Engineer: The target is a beta-lactamase-inhibitor-like, PepSY-like protein from Mucilaginibacter: MKILLMLALLCGLPYCLKAQDPTLGKTKEQIRALIKPNSGIKLSAGESSDTLSMDGGLQTVMYYKNNICYTSKSVMPLKYIDYVTKKMTADSYKKVSDSVWLTSSGKIKVEITVDKNRQQFFVKTSLAGAGNPD

The starting minibinder is: SKERDKKILRFLKDIAKKGGQQALEIFVMALKEDPSEPMKDFFKDYLRKSKSKELKEFGFGDDDLDDIAEFVVKNPDEVLKLIQ

This is the structural model for those sequences.
Amino acid sequence: MKILLMLALLCGLPYCLKAQDPTLGKTKEQIRALIKPNSGIKLSAGESSDTLSMDGGLQTVMYYKNNICYTSKSVMPLKYIDYVTKKMTADSYKKVSDSVWLTSSGKIKVEITVDKNRQQFFVKTSLAGAGNPD
Amino acid sequence: SKERDKKILRFLKDIAKKGGQQALEIFVMALKEDPSEPMKDFFKDYLRKSKSKELKEFGFGDDDLDDIAEFVVKNPDEVLKLIQ
Repeated sequence: MKILLMLALLCGLPYCLKAQDPTLGKTKEQIRALIKPNSGIKLSAGESSDTLSMDGGLQTVMYYKNNICYTSKSVMPLKYIDYVTKKMTADSYKKVSDSVWLTSSGKIKVEITVDKNRQQFFVKTSLAGAGNPD
Repeated sequence: SKERDKKILRFLKDIAKKGGQQALEIFVMALKEDPSEPMKDFFKDYLRKSKSKELKEFGFGDDDLDDIAEFVVKNPDEVLKLIQ
């Protein structure tokens, strides 16, 4: 399983099949339909973003433009940052800067940022070059 | 042992019935795909933080979390069938 799928699974989007990304390119309705009431996963619905959270401090925010998710941002405890980065390397992600990777297809950009005060890191996934005229 | 395995199954069924089914399914599927130590630690942290009441009711302490995680790693399809 790809690390992006595992992060989405951990933050409340169940996938039984191989998928490259369970959120990017999906509609708001498609994402919301994956979450059942009283499931241990909370959905906080917004106009331009949705937040999924699980007990234990796991959270994912999906950002929408024209009803399509173009960016997801997951929060994880800092102690797992080495596992996540090693897994991306093992899955053949290409590191393009200190904090940025591309999937092997080049279609998805992954950015990692650290909040030392909260002992967390963020994994932000976005469609690389989508709609970019350059 | 079979008695301990049955107790673990009862625990997993109980927490799924109490409204945590989808979250538990996600962890079981993740452990089926990647039974690594960090993923087991993720699962144990989830149980410790979100199911502390149920762990206490079943008499499970921190040392029992290892056994629960290993049971799921060894029997993911059985657990998924049970909690659905």

How does it sit?

Analyst: Every structure and effect here is predicted, with no binding measurements involved. On binder helix 2, Q22 hydrogen-bonds around the target's S39 loop, while I26 and F27 meet hydrophobic residues. On helix 3, D41 and D45 pair with target K79 and Y80.

Engineer: What happens with G19→L and A30→W?

Analyst: Loop residue G19 has a backbone hydrogen bond to target G40; A30, on helix 2, has no lasting partner. The expected effect is neutral. W30 reaches target L10, but the binder shifts and L19 only grazes G40, so gain and loss may cancel.

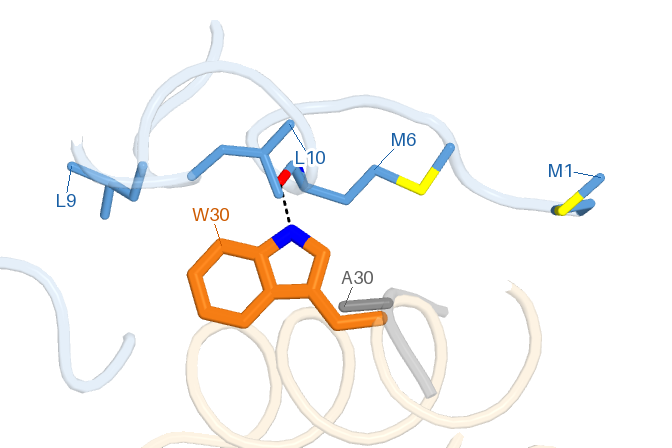
A30→W near target M6, L9 and L10, with the old side chain gray, the new orange and target residues blue. Only one of the repeated predictions is pictured each time, with dashes for its possible hydrogen bonds; a bond that most other predictions lack is treated as absent in the text.

Engineer: And K49→A with S50→G, on helix 3?

Analyst: K49 rests against target G56, and S50 against target D55. These replacements are expected to help, making this design the current lead. A49 and binder Y46 now meet D55, which G50 just brushes. Smaller side chains may let that loop settle closer.

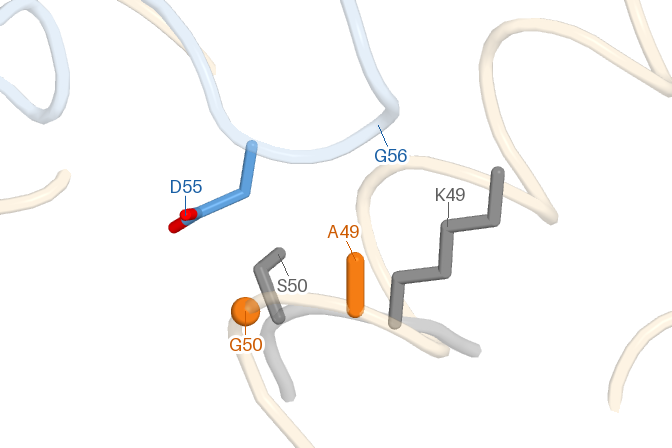
K49→A and S50→G beside target D55 and G56.

Engineer: What about Q22→K and A49→Q?

Analyst: Q22 hydrogen-bonds to target L34, K36 and S39; A49 touches target D55. The pair is expected to hurt. Q49 bonds to the backbone of target G56 and G57, but K22 merely leans on S39. Losing glutamine's network probably outweighs the gain.

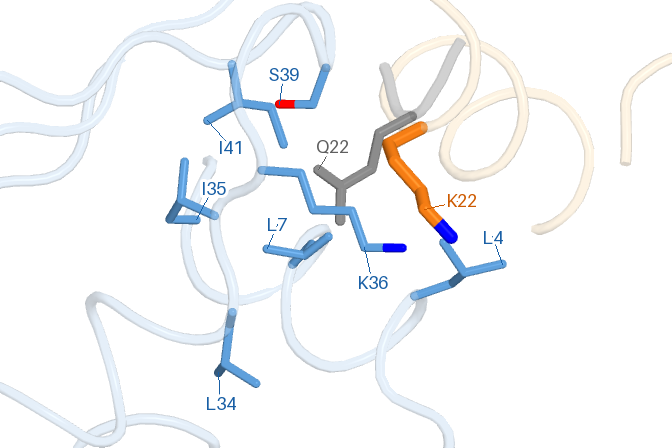
Q22→K among target L34, K36, S39 and I41.

Engineer: A23→N with Y46→K?

Analyst: A23 bonds through its backbone to target S39 and lies against G40; Y46 touches target D55. Expect this to hurt badly. No reliable placement emerges, so new contacts are unknown. Crowding at position 23 is one possible cause.

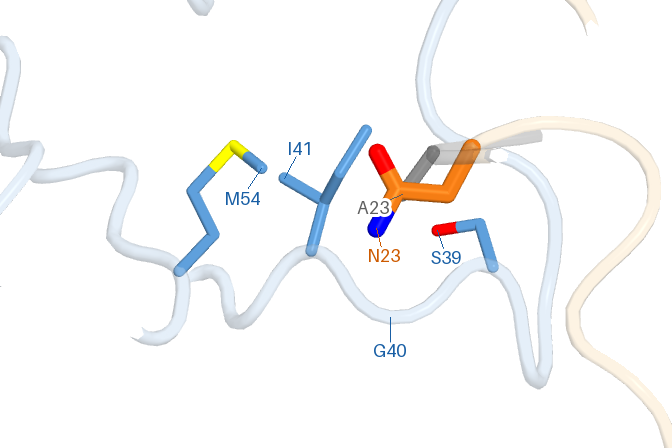
A23→N near target S39, G40 and I41.

Engineer: How do M29→Y and F42→M fare?

Analyst: M29 on helix 2 now lacks a stable contact, while F42 on helix 3 meets target L58, Y80 and Y83. The combination is expected to help and joins the current lead. Y29 reaches target I3, and M42 fits against target M76, Y80 and Y83. Added aromatic surface or methionine's flexibility could be responsible.

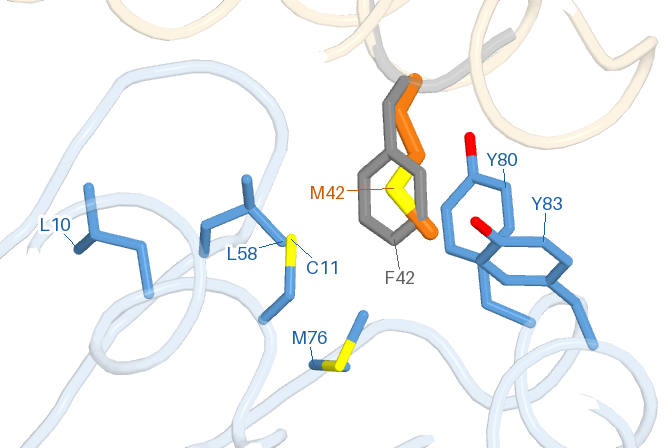
F42→M among target L58, M76, Y80 and Y83.

Engineer: G20→Q and K44→R?

Analyst: G20 on helix 2 skims target N38, S39 and G40; K44 on helix 3 has no regular partner. Together they are expected to help, and both carry forward. Neither new side chain makes a firm contact, but binder D41 regains its salt bridge to target K79 and packing against Y80, suggesting an indirect effect.

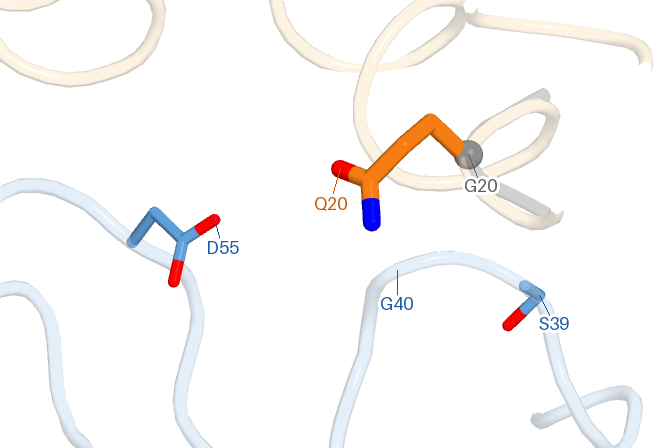
G20→Q near target S39, G40 and D55.

Engineer: What of G19→Y with E25→L?

Analyst: G19 bonds to target G40, and E25 on helix 2 touches target L4. This design is expected to hurt. Y19 only grazes target N38, L25 meets target I3, and binder K51 loses its salt bridge to target D55. The backbone bond may depend on glycine's flexibility.

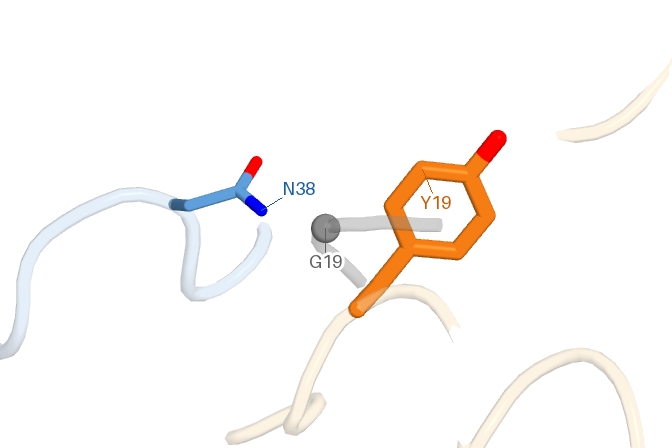
G19→Y beside target N38.

Engineer: Q20→K plus I26→M?

Analyst: Q20 brushes target S39, G40 and D55, while I26 nestles among target L7, A8, I41 and M54. The replacements are expected to hurt. K20 meets G40, and M26 contacts target M6, L10 and I41. Branched isoleucine may fill the hydrophobic patch better, though its role isn't isolated.

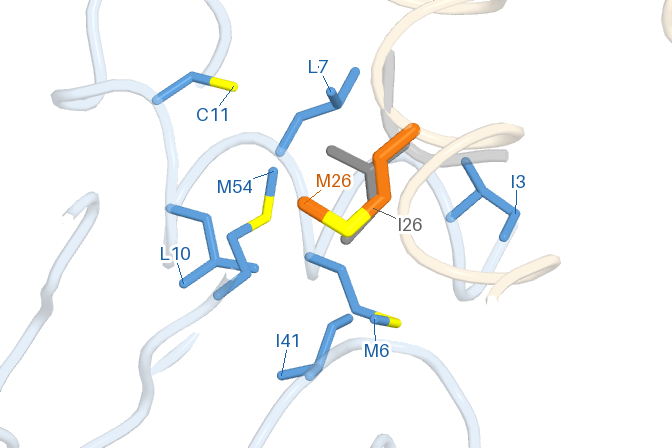
I26→M among target M6, L7, L10, I41 and M54.

Engineer: And A30→G with Q84→N?

Analyst: A30 lightly touches target L13 and L17, and the terminal Q84 skims target L4. Little change is expected, so the current lead stays. G30 grazes target Y15 and N84 has no steady partner; both positions seem peripheral.

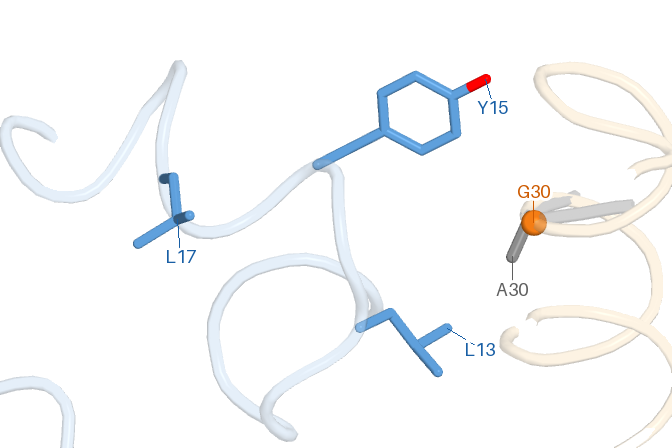
A30→G near target L13, Y15 and L17.

Engineer: What follows from E25→D and I26→P?

Analyst: E25 lies against target L4, and I26 in the patch around target I41. This is expected to hurt severely. The binder shifts, D25 loses contact, and P26 meets target L9. Proline lacks a backbone hydrogen-bond donor and probably distorts helix 2.

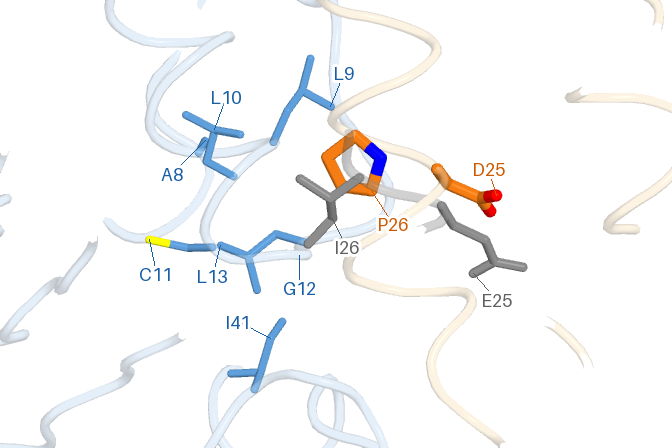
I26→P and E25→D near target A8, L9, L10 and I41.

Engineer: D34→P with D41→N?

Analyst: Loop residue D34 forms a salt bridge with target K87 and a hydrogen bond with Y83; D41 does likewise with target K79 and Y80. Replacing both is expected to hurt. P34 disengages, and N41 keeps only the Y80 hydrogen bond. Neutral residues cannot complement the lysines' charge, which likely matters.

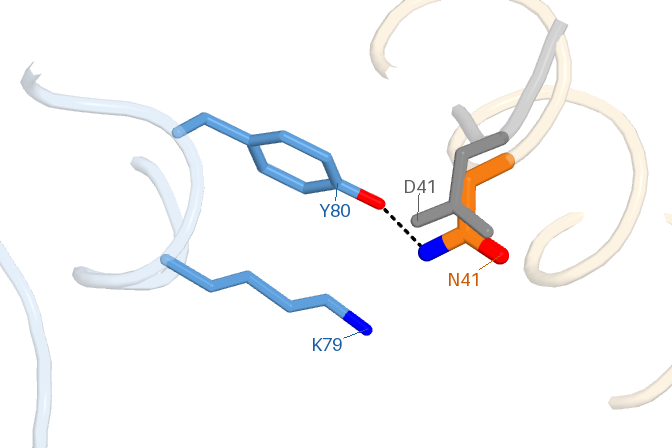
D41→N beside target K79 and Y80.

Engineer: And D41→N paired with Q22→M?

Analyst: D41 holds target K79 and Y80, while Q22 bonds to target L34, K36 and S39. This too is expected to hurt. N41 loses the salt bridge. M22 touches target I35, S39 and I41 but hydrogen-bonds only through its backbone. Either polar loss could explain it.

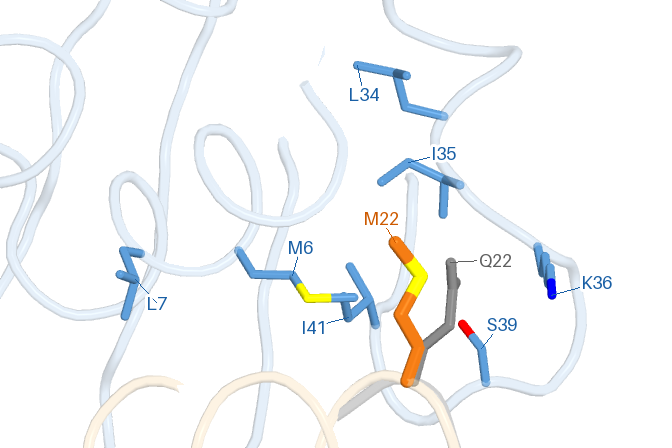
Q22→M among target L34, I35, K36, S39 and I41.

Engineer: How about Q21→Y and I26→M?

Analyst: Q21 on helix 2 just reaches target S39; I26 contacts target L7, A8, I41 and M54. The pairing is expected to hurt. Y21 gains a hydrogen bond to target K36, while M26 lies against target M6, L10 and M54. Both M26 designs fall behind, which points toward methionine without proving it.

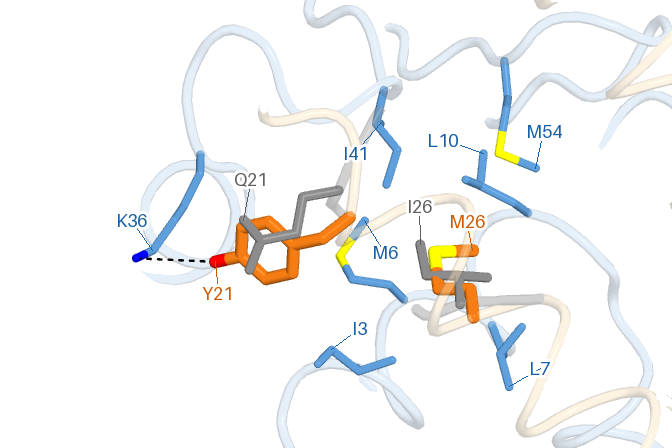
I26→M and Q21→Y near target M6, L10, K36 and M54.

Engineer: Y29→L with K51→L?

Analyst: Y29 touches target L4, and K51 on helix 3 pairs with target D55. They are expected neither to help nor to hurt, and aren't kept. L29 meets target I3, L51 disengages, and binder A23 gains target M54. The salt bridge appears dispensable, or compensated.

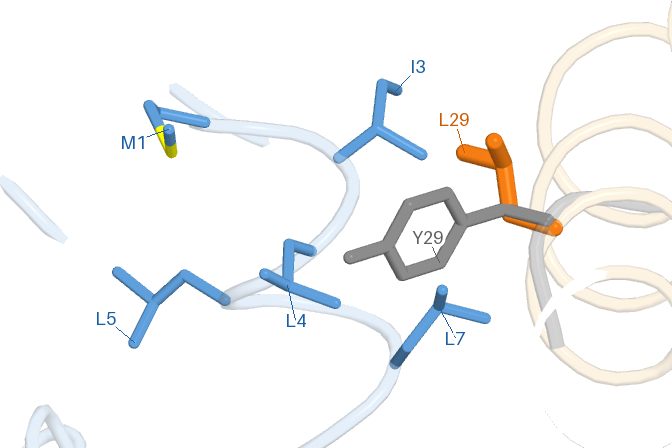
Y29→L beside target I3 and L4.

Engineer: Q22→L and Y29→N?

Analyst: Q22 has its network around target S39, and Y29 rests on target L4. Expect these to hurt. N29 meets target I3; L22 retains the S39 backbone bond and some packing. Leucine cannot reproduce the amide's hydrogen bonds, a plausible cause.

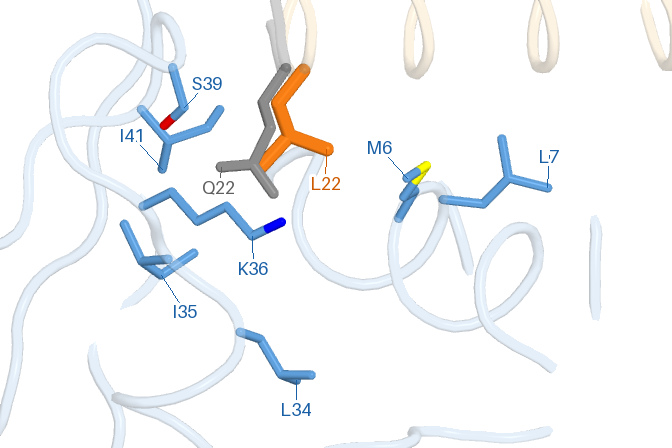
Q22→L among target L34, K36, S39 and I41.

Engineer: What about E25→T with A49→E?

Analyst: E25 contacts target L4, and A49 target D55. No real difference is expected, leaving the current lead unchanged. T25 loses contact. E49 brings its negative charge close to D55, perhaps offset by a hydrogen bond to the backbone of target G56.

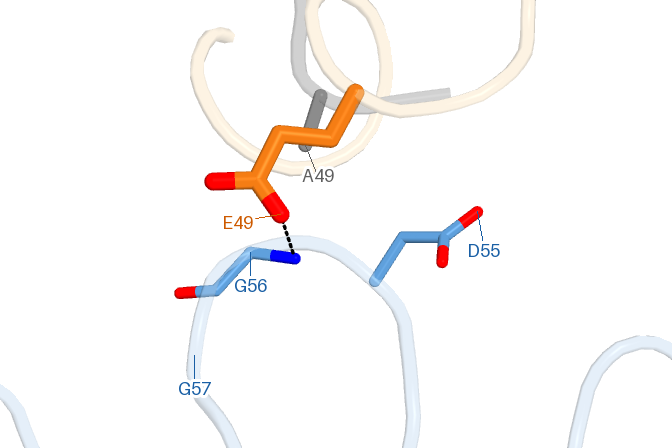
A49→E beside target D55, G56 and G57.

Engineer: G19→H and M39→Y?

Analyst: G19 bonds to target G40, and M39 on helix 3 touches target L13. These are expected to hurt greatly. H19 meets target N38 instead, and Y39 adds a hydrogen bond to target Y15. Elsewhere, binder D34, M42 and A49 lose contacts with target K87, Y83 and D55 respectively, so the added bulk may disturb the wider fit.

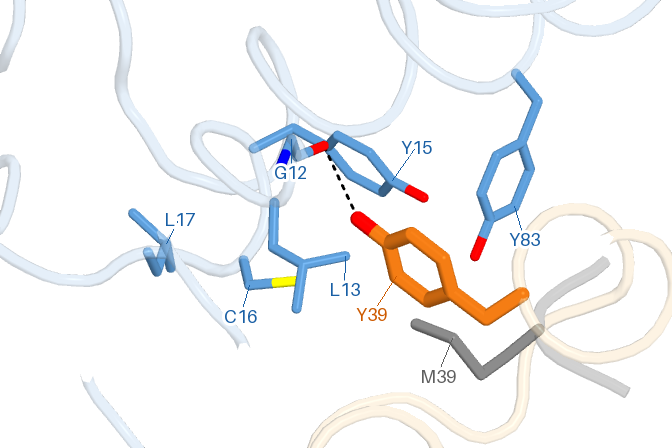
M39→Y near target L13, Y15 and Y83.

Engineer: Which design is best overall?

Analyst: The one carrying G20→Q, M29→Y, F42→M, K44→R, K49→A and S50→G. It is predicted to be far better than the start, with a confidently modelled interface: SKERDKKILRFLKDIAKKGQQQALEIFVYALKEDPSEPMKDMFRDYLRAGKSKELKEFGFGDDDLDDIAEFVVKNPDEVLKLIQ

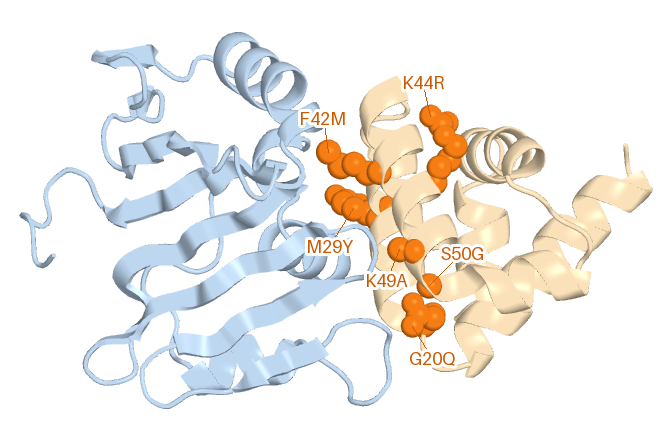
The final complex, with the target pale blue, the binder pale orange and changed side chains as orange spheres.

Engineer: What does this target want from a binder?

Analyst: The predictions favor glutamine at 22 to hydrogen-bond with target L34, K36 and S39, small G19 and A23 alongside, and isoleucine at 26 for the hydrophobic patch. They favor acidic D34, D41 and D45 facing the target's lysines and tyrosines. Y29 with M42, small A49 with G50, and Q20 with R44 are supported only as pairs, and positions 30 and 51 look tolerant. They argue against proline in helix 2, aromatic residues at 19, replacing the amide at 22 and neutralizing D41, although paired replacements leave individual blame uncertain.